# Reading an antibody interface on a RelE/ParE family toxin

The target is a RelE/ParE family toxin from a type II toxin-antitoxin system in Gammaproteobacteria, possibly just one domain of the protein. The site is a largely helical surface that includes a connecting loop and the start of the chain.

Target sequence: MFENVRIRPEAELDLQDAYSYFEQCRIGLGADFMECVQIALAKISSDYQHYPLVYKSIRRILVRRFPYAVFFKKVNDIIIVFAVLHCARKTMTWRART

Starting antibody Fv, heavy and light chains: VH: EVQLVESGGGLVQPKGSLKLSCAASGFTFDVYNMNWVRQAPGKGLEWVARINHQLLSYVTYYADSVKDRFTISRDDSQSMLYLQMNNLKTEDTAMYYCVRGSFDYWGQGTSVTVSS VL: DIQMTQSPASLSASVGETVTITCRASGNIRNFLAWFQQKQGKSPQLLVYNANKLFDGVPSRFSGSGSGTQYSLKINSLQPEDFGSYYCQHNFGNIWTFGGGTKLEIK

Structure prediction before any mutation:
């Protein structure tokens, strides 16, 4: 894990759900998704400010190759990831976790 | 291309300990859950343990037959999977396989014999 | 935990025949069911996952079916290389189990 990134339990469940979904589509696709999430986390770990605010202090980065987004905010020196959701999900799903 | 190579098997006395290793290569190890599966001589397959990858908090799961005696662990920087086996019993005698989380790739196995 | 009952324990058949192996789960596993082949002296190899999806490189004479608690592996037109042991496995939930296995022998 990147030292300045913390994933909340709700976002861990999002990742587990997405992983299971993609593995049901095809073996290995869940691992591909997780690799793309890791790349997204590396980007926000090194340069979170490049990613736009989408609501109050909340920022969003898109996951490459997959229709998912990582929702996060910076609190002091730590980046908190609180949702990893399909881009078509309702805004209230991740706002309710703030 | 994908390779899983187990090592550390051998002969050990009951109540003894042994640590198995699995060297992984040819894939992005740190985004895969990993498993140990065993097969006693002339018997069927038994799932032993799983460890989730880092983004799933490295959560571990064990079969009842090995719970509290075996510990699965991983070192993602070295692409290594481990199985620490304590308080070994003759029933633990088996070929131990390192298995990638989708069960799509299996190692060749390492043999463990628990005998007086 | 969910237990897998695999049958038959052994099966004799000739090249060219069609055989079916079955697994029954003690609870609904929602198609989280895989089939493996193990040739003598070798590691198991994945054949079918999610009950009915053929793994890459597996011949189309293999097929999986079923739902709920009842699942089957069918092998059409057996070839000499198909003889060996077969296992089902569920991966529903957190604790996973294999069936007892089926040894497929040449008649």
């Amino acid at each position: 894990m990147f030292e300045n990134v913390r994933i909340r339990p709700e976002a861990e469940l999002d990742l587990q759900d997405a992983y299971s979904y993609f593995e049901q589509c095809r073996i290995g696709l869940g691992a591909d998704f997780m690799e793309c999430v890791q790349i997204a986390l590396a980007k926000i770990s090194s340069d979170y400010q490049h990613y736009p605010l989408v609501y109050k202090s909340i920022r969003r980065i898109l996951v490459r190759r997959f229709p998912y987004a990582v929702f996060f905010k910076k609190v002091n020196d730590i980046i908190i990831v609180f949702a990893v959701l399909h881009c078509a999900r309702k805004t209230m799903t991740w706002r309710a976790r703030t | 291309e994908v390779q899983l190579v187990e090592s550390g098997g051998g002969l050990v006395q009951p109540k003894g300990s042994l640590k198995l290793s699995c060297a992984a290569s040819g894939f992005t190890f740190d985004v895969y859950n990993m498993n140990w599966v065993r097969q006693a001589p002339g018997k069927g397959l038994e799932w032993v343990a799983r460890i989730n990858h880092q983004l799933l908090s490295y959560v571990t799961y064990y079969a009842d037959s090995v719970k509290d005696r075996f510990t699965i662990s991983r070192d993602d920087s070295q692409s290594m999977l481990y199985l620490q086996m304590n308080n070994l019993k003759t029933e633990d005698t088996a070929m131990y396989y390192c298995v990638r989380g989708s069960f799509d790739y299996w190692g060749q196995g390492t043999s463990v014999t628990v005998s007086s | 935990d969910i237990q897998m009952t695999q049958s038959p324990a052994s099966l004799s058949a000739s090249v060219g025949e069609t055989v079916t192996i079955t697994c029954r789960a003690s609870g609904n596993i929602r198609n989280f069911l895989a089939w493996f082949q193990q040739k003598q002296g070798k590691s198991p190899q994945l054949l079918v996952y999610n009950a009915n999806k053929l793994f890459d490189g597996v011949p189309s004479r293999f097929s999986g079916s079923g739902s709920g608690t009842q699942y089957s592996l069918k092998i059409n037109s057996l070839q000499p290389e198909d003889f060996g042991s077969y296992y089902c496995q569920h991966n529903f939930g957190n604790i996973w189990t294999f069936g007892g296995g089926t040894k497929l022998e040449i008649k």

Every structure and binding effect here comes from computation, not measurement. Numbering runs sequentially along each chain, with no antibody scheme applied. Antibody residues are marked heavy or light, and unmarked residues belong to the target. Each round edits the running best, which at first is the starting design.

## Heavy S102G

Heavy S102, in CDR-H3, hydrogen-bonds to E23. Would trimming it to glycine compromise the antibody's hold?

Yes, the predicted hold weakens, and no reliable pose emerges. Glycine has no hydroxyl to offer the carboxylate and makes the backbone more flexible, either of which could explain the loss. Serine stays.

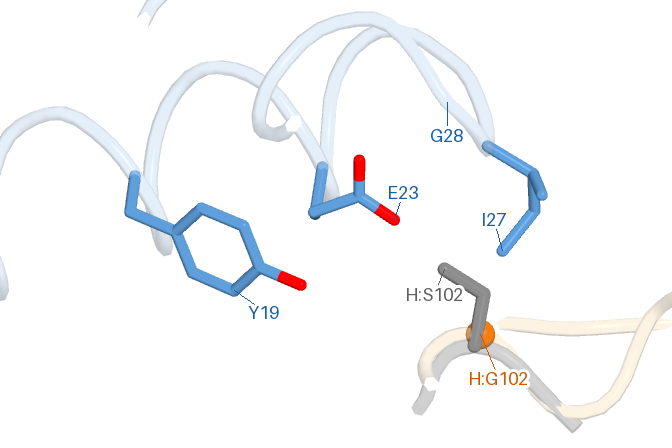
Heavy S102G near Y19, E23, I27 and G28, with the old side chain gray, the new one orange and target residues blue, as in all the close-ups. These views use one predicted model apiece and draw its polar contacts as dashes; the discussion ignores those that don't recur across predictions.

## Heavy L56Y

Heavy L56, in CDR-H2, rests against the helical residues L15, Q16 and M34. Does tyrosine bring stronger binding?

No, predicted binding falls sharply, and the complex cannot be placed with confidence. A space that suits leucine may be unable to take a long, rigid ring. Leucine stays.

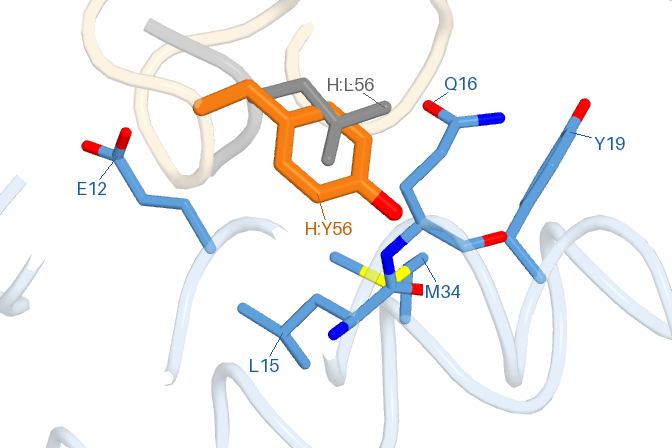
Heavy L56Y beside E12, L15, Q16, Y19 and M34.

## Heavy S102K/light K53R

Heavy S102 bonds to E23, while light K53, in CDR-L2, bonds to the backbone of Q24. Would lysine at the first and arginine at the second outcompete the running best?

No, the pair is predicted to lose by a wide margin, with no dependable pose, and is dropped. Lysine near a glutamate sounds attractive, but it may be too long for a place that serine fits. With both edits made together, we cannot assign the blame.

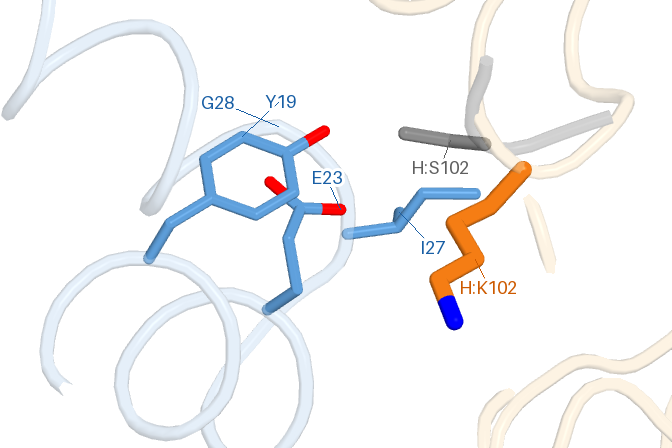
Heavy S102K among Y19, E23, I27 and G28.

## Heavy L56F

Back to the leucine against L15, Q16 and M34. Any binding penalty from phenylalanine, which is tyrosine without the hydroxyl?

Yes, a large predicted penalty, again without a credible pose. Since both aromatics fare badly, the ring's size or shape is a likelier problem than the hydroxyl. We keep leucine.

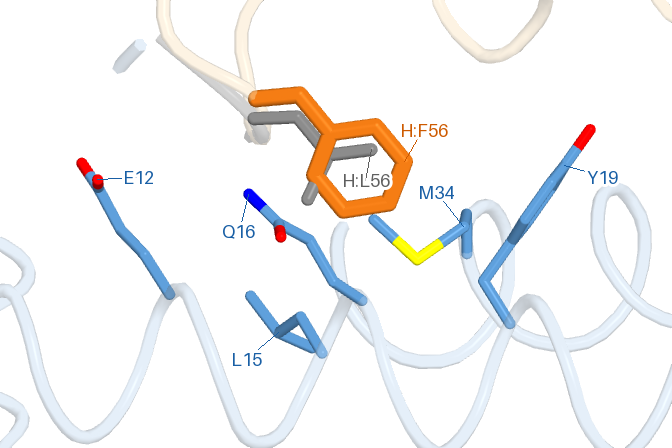
Heavy L56F beside E12, L15, Q16, Y19 and M34.

## Heavy Y32P

Heavy Y32, in CDR-H1, leans on A31. Would proline compromise the hold?

Unlikely; the predicted hold stays about the same. Proline only grazes Y19, heavy T28 loses E35, and heavy V31 loses M34. Meanwhile heavy L55 gains I7 and L41, and heavy L56 gains E12. These shifts may cancel out, and the edit is not kept.

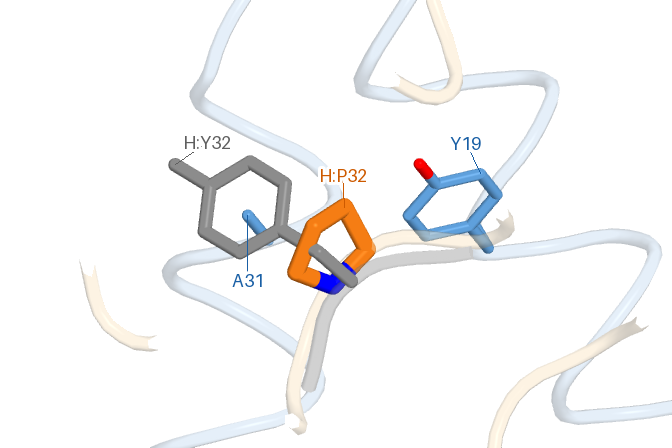
Heavy Y32P with Y19 and A31.

## Heavy T28K

Heavy T28, also in CDR-H1, touches E35 and hydrogen-bonds to it. Does lysine bind more strongly than the running best?

Yes, stronger binding is predicted, and heavy T28K is carried forward. Lysine still lies against E35 but now hydrogen-bonds to Q38, a turn further along the helix. Its reach probably helps, and a positive charge may suit the acidic neighbor, although no salt bridge appears in this model.

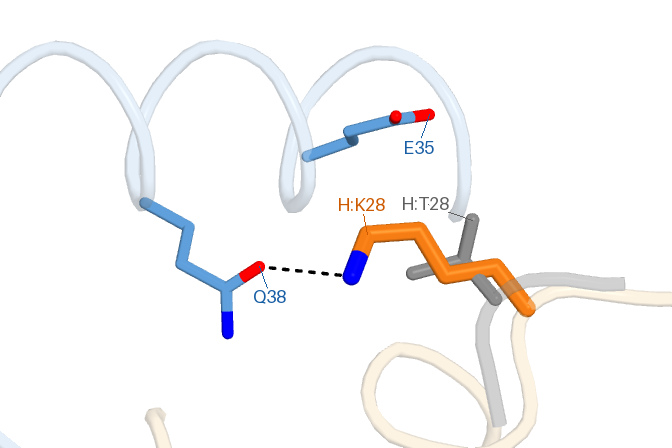
Heavy T28K next to E35 and Q38.

## Light F32L

Light F32, in CDR-L1, sits against Q24. Would the leucine variant outcompete the running best?

Plausibly not; the predictions are evenly matched. Leucine covers Q24 too, so this contact seems not to need an aromatic ring. The running best is unchanged.

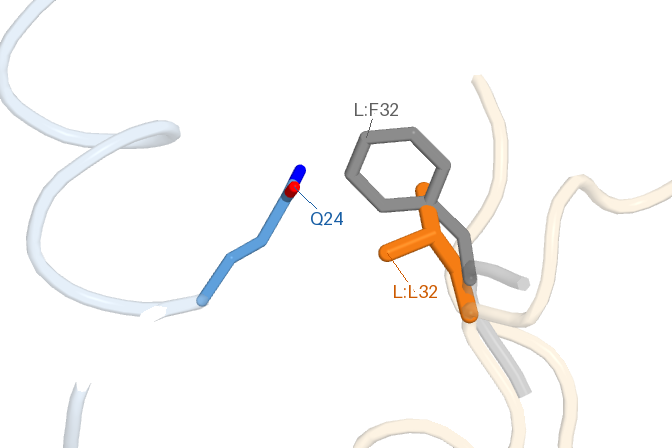
Light F32L next to Q24.

## Light N94I

Light N94, in CDR-L3, only brushes Q16. Any penalty from isoleucine?

Yes, a severe one is predicted, and the pose becomes uncertain. So faint a contact does not explain the result. Asparagine may support the loop's shape in a way that branched, nonpolar isoleucine cannot, and it stays.

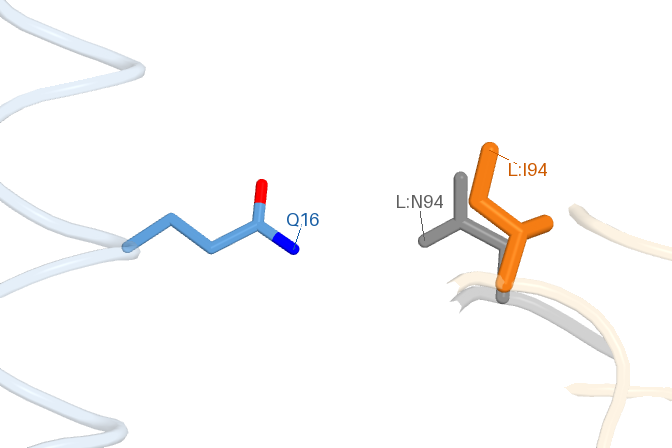
Light N94I near Q16.

## Light Y49K

Light Y49 is a framework residue that lies against R26 and I27 in the target's loop. Would lysine compromise the hold?

Yes, the predicted hold is badly compromised, with no trustworthy pose. Lysine removes a broad surface from I27 and brings a positive charge toward R26, both plausible costs. Tyrosine stays.

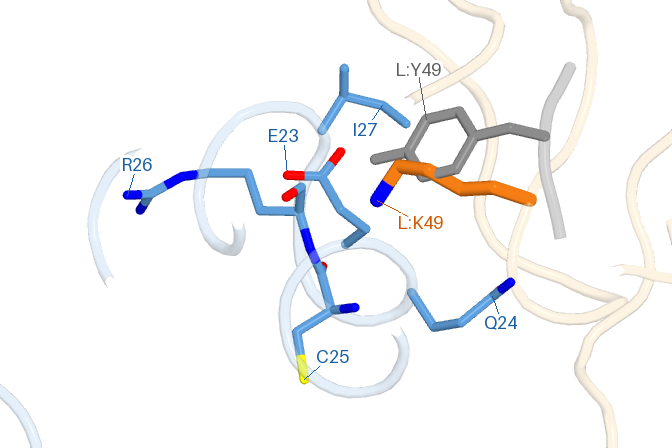
Light Y49K beside E23, Q24, C25, R26 and I27.

## Heavy N33H/light F32R

Heavy N33, in CDR-H1, scarcely reaches Y19, and light F32 rests on Q24. Do histidine and arginine, respectively, bring stronger binding?

Yes, predicted binding improves, and both edits join the running best. Heavy H33 now lies against Y19. Light R32 keeps the Q24 contact and adds hydrogen bonds to S20 and Q24, while heavy L56 loses touch with M34. A ring against a tyrosine and a donor among polar side chains both make chemical sense, but this round cannot separate their effects.

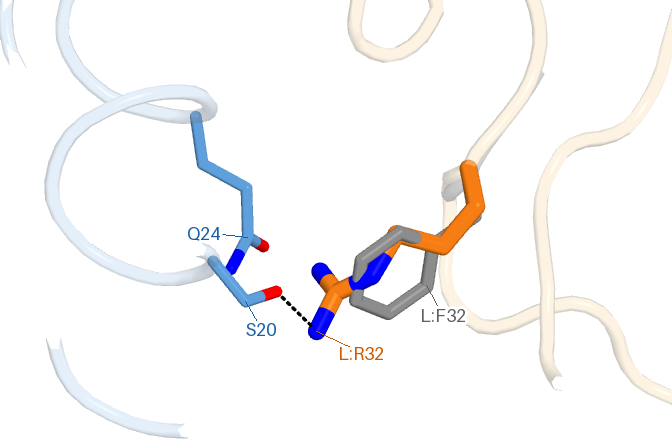
Light F32R with S20 and Q24.

## Heavy H53N

Heavy H53, in CDR-H2, presses against M34. Would the smaller asparagine outcompete the running best?

Yes, it is predicted to, and heavy H53N is carried forward. Asparagine itself hardly meets M34, but heavy L56 regains its contact there. Perhaps the smaller residue lets the loop settle so that leucine, a good partner for methionine, can do the packing.

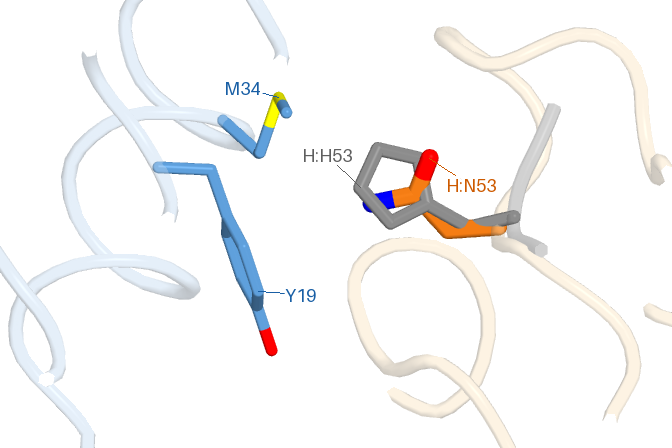
Heavy H53N near Y19 and M34.

## Light K53I

In the running best, light K53 now hydrogen-bonds to the backbone of C25. Any penalty from isoleucine?

Yes, predicted binding weakens. Isoleucine only skims Q24 and C25, and its side chain cannot donate a hydrogen bond. New bonds from heavy D30 to Q38 and from light Y49 to the I27 backbone apparently fail to compensate. Lysine stays.

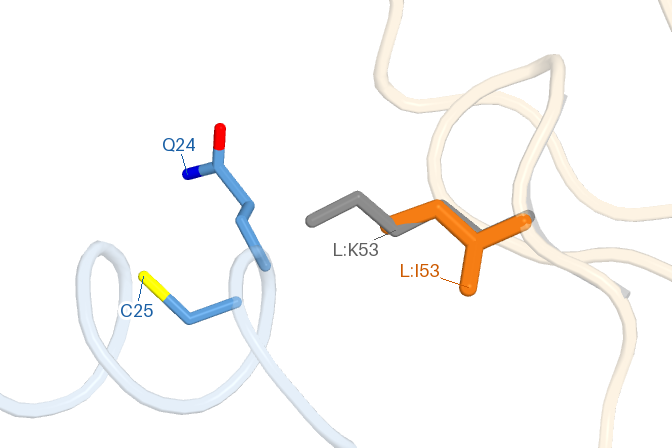
Light K53I next to Q24 and C25.

## Light Y49K in the updated design

Light Y49 still lies against R26 and I27, but the antibody has since changed at heavy 33, heavy 53 and light 32. Would lysine compromise the hold in this setting?

Yes, the predicted loss is again large and the pose unresolved. The repeat suggests a local mismatch between lysine and this loop, one that the other edits cannot offset. We keep tyrosine.

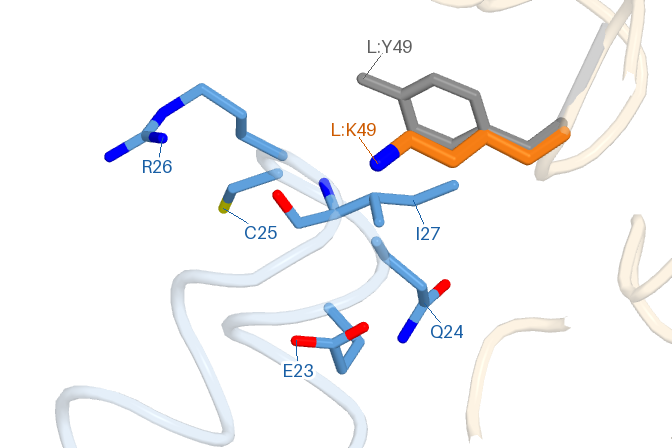
Light Y49K, laid onto the earlier design's pose, with E23, Q24, C25, R26 and I27.

## Heavy V31M

Heavy V31, in CDR-H1, nestles against A31, M34 and E35. Does the longer methionine bring stronger binding?

No, binding is predicted to weaken. Methionine touches the same residues, while heavy K28 trades its Q38 hydrogen bond for a salt bridge with E35. The extra length may disturb the loop without adding a partner, and a new salt bridge is no guarantee of a gain. Valine stays.

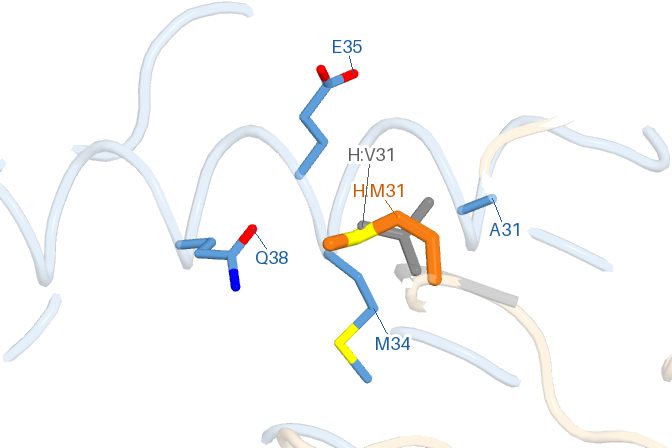
Heavy V31M among A31, M34, E35 and Q38.

## Light R32L

At this stage light R32 touches Q24 and hydrogen-bonds to it. Would leucine outcompete it?

Plausibly not; the two come out about level in prediction. Leucine keeps the packing and gives up the bond, so arginine stays but seems dispensable. With phenylalanine and leucine also level earlier, heavy N33H becomes the likelier source of the paired gain, though it is never tested alone.

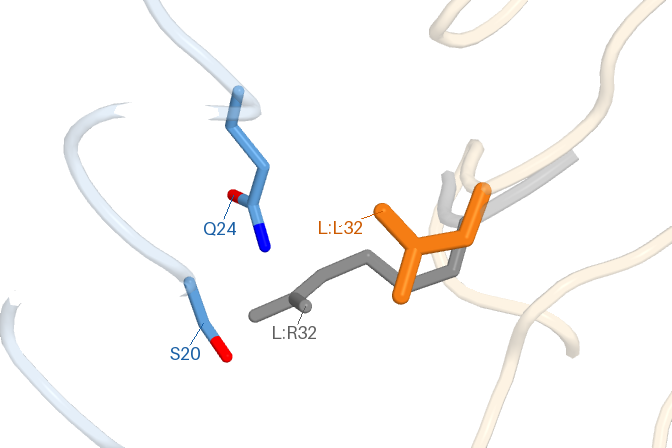
Light R32L with S20 and Q24.

## Light R32N

Take the same arginine, both packed against Q24 and bonded to it. Any penalty from asparagine?

None is predicted, and no bonus either. Asparagine keeps the hydrogen bond and gives up the packing, the reverse of leucine. Either way of meeting Q24 appears adequate, and arginine remains.

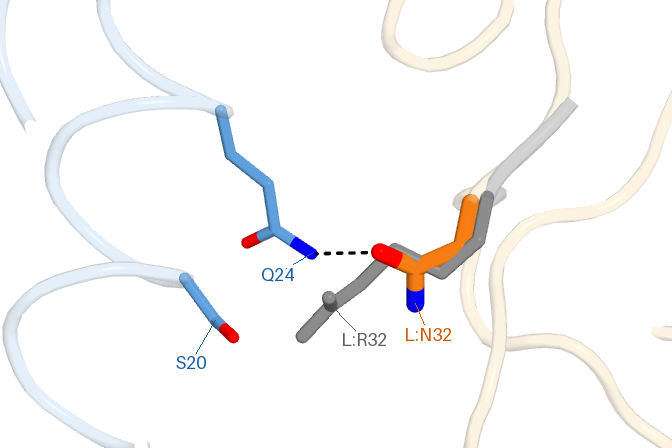
Light R32N with S20 and Q24.

## Light Y49F

Light Y49 covers R26 and I27. Would removing just its hydroxyl compromise the hold?

Unlikely; the predicted hold is about the same. Phenylalanine keeps both contacts. Light L46 gains I27 and heavy D30 bonds to Q38, while light N50 loses its bond to the Q24 backbone. Set beside lysine, this suggests that the uncharged ring matters more than the hydroxyl. The edit is not kept.

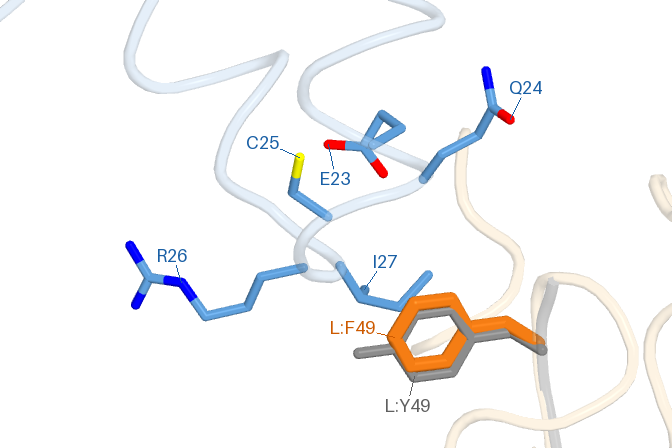
Light Y49F beside E23, Q24, C25, R26 and I27.

## Heavy L55D

Heavy L55, in CDR-H2, fits against M1, M34, V37 and Q38. Does aspartate bring stronger binding?

No, predicted binding drops steeply, and no convincing pose remains. This patch is mostly hydrophobic, so a carboxylate would probably shed its water with no positive partner in return. Leucine stays.

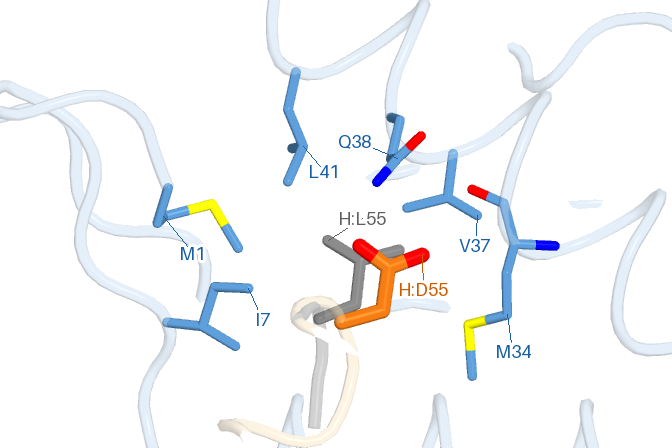
Heavy L55D, laid onto the earlier design's pose, with M1, I7, M34, V37, Q38 and L41.

## What this target wants

The overall best design carries heavy T28K/N33H/H53N and light F32R. It is predicted to bind far better than the start, and its interface is modelled with confidence.

Final sequence: VH: EVQLVESGGGLVQPKGSLKLSCAASGFKFDVYHMNWVRQAPGKGLEWVARINNQLLSYVTYYADSVKDRFTISRDDSQSMLYLQMNNLKTEDTAMYYCVRGSFDYWGQGTSVTVSS VL: DIQMTQSPASLSASVGETVTITCRASGNIRNRLAWFQQKQGKSPQLLVYNANKLFDGVPSRFSGSGSGTQYSLKINSLQPEDFGSYYCQHNFGNIWTFGGGTKLEIK

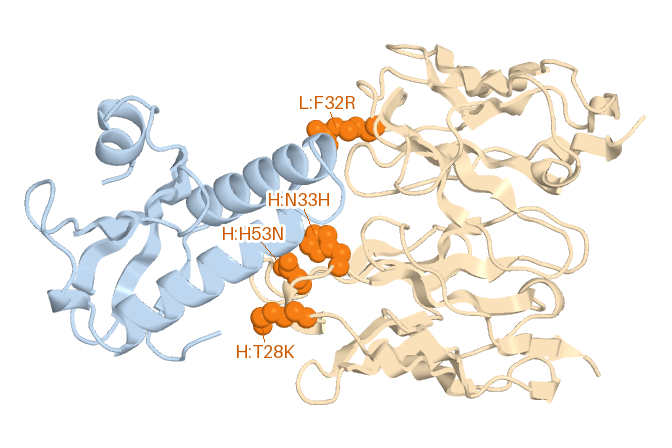
The whole final complex, with the target pale blue, the antibody pale orange and side chains that differ from the start shown as orange spheres.

Around M34, the predictions favor modestly sized aliphatic side chains: leucines at heavy 55 and 56 and valine at heavy 31, with a small asparagine at heavy 53. They also favor lysine at heavy 28, reaching past E35 to Q38, and probably histidine at heavy 33 against Y19.

At the target's loop and the helix end before it, they favor an aromatic ring at light 49 over R26 and I27, lysine at light 53 donating to the backbone, and serine at heavy 102 for E23. Light 32 accepts varied partners for Q24, whereas light N94 seems worth keeping despite its slight contact.

The predictions argue against aromatics at heavy 56, extra length at heavy 31, a negative charge at heavy 55 and a positive charge at light 49. They also discourage giving up the polar side chains at heavy 102, light 53 and light 94.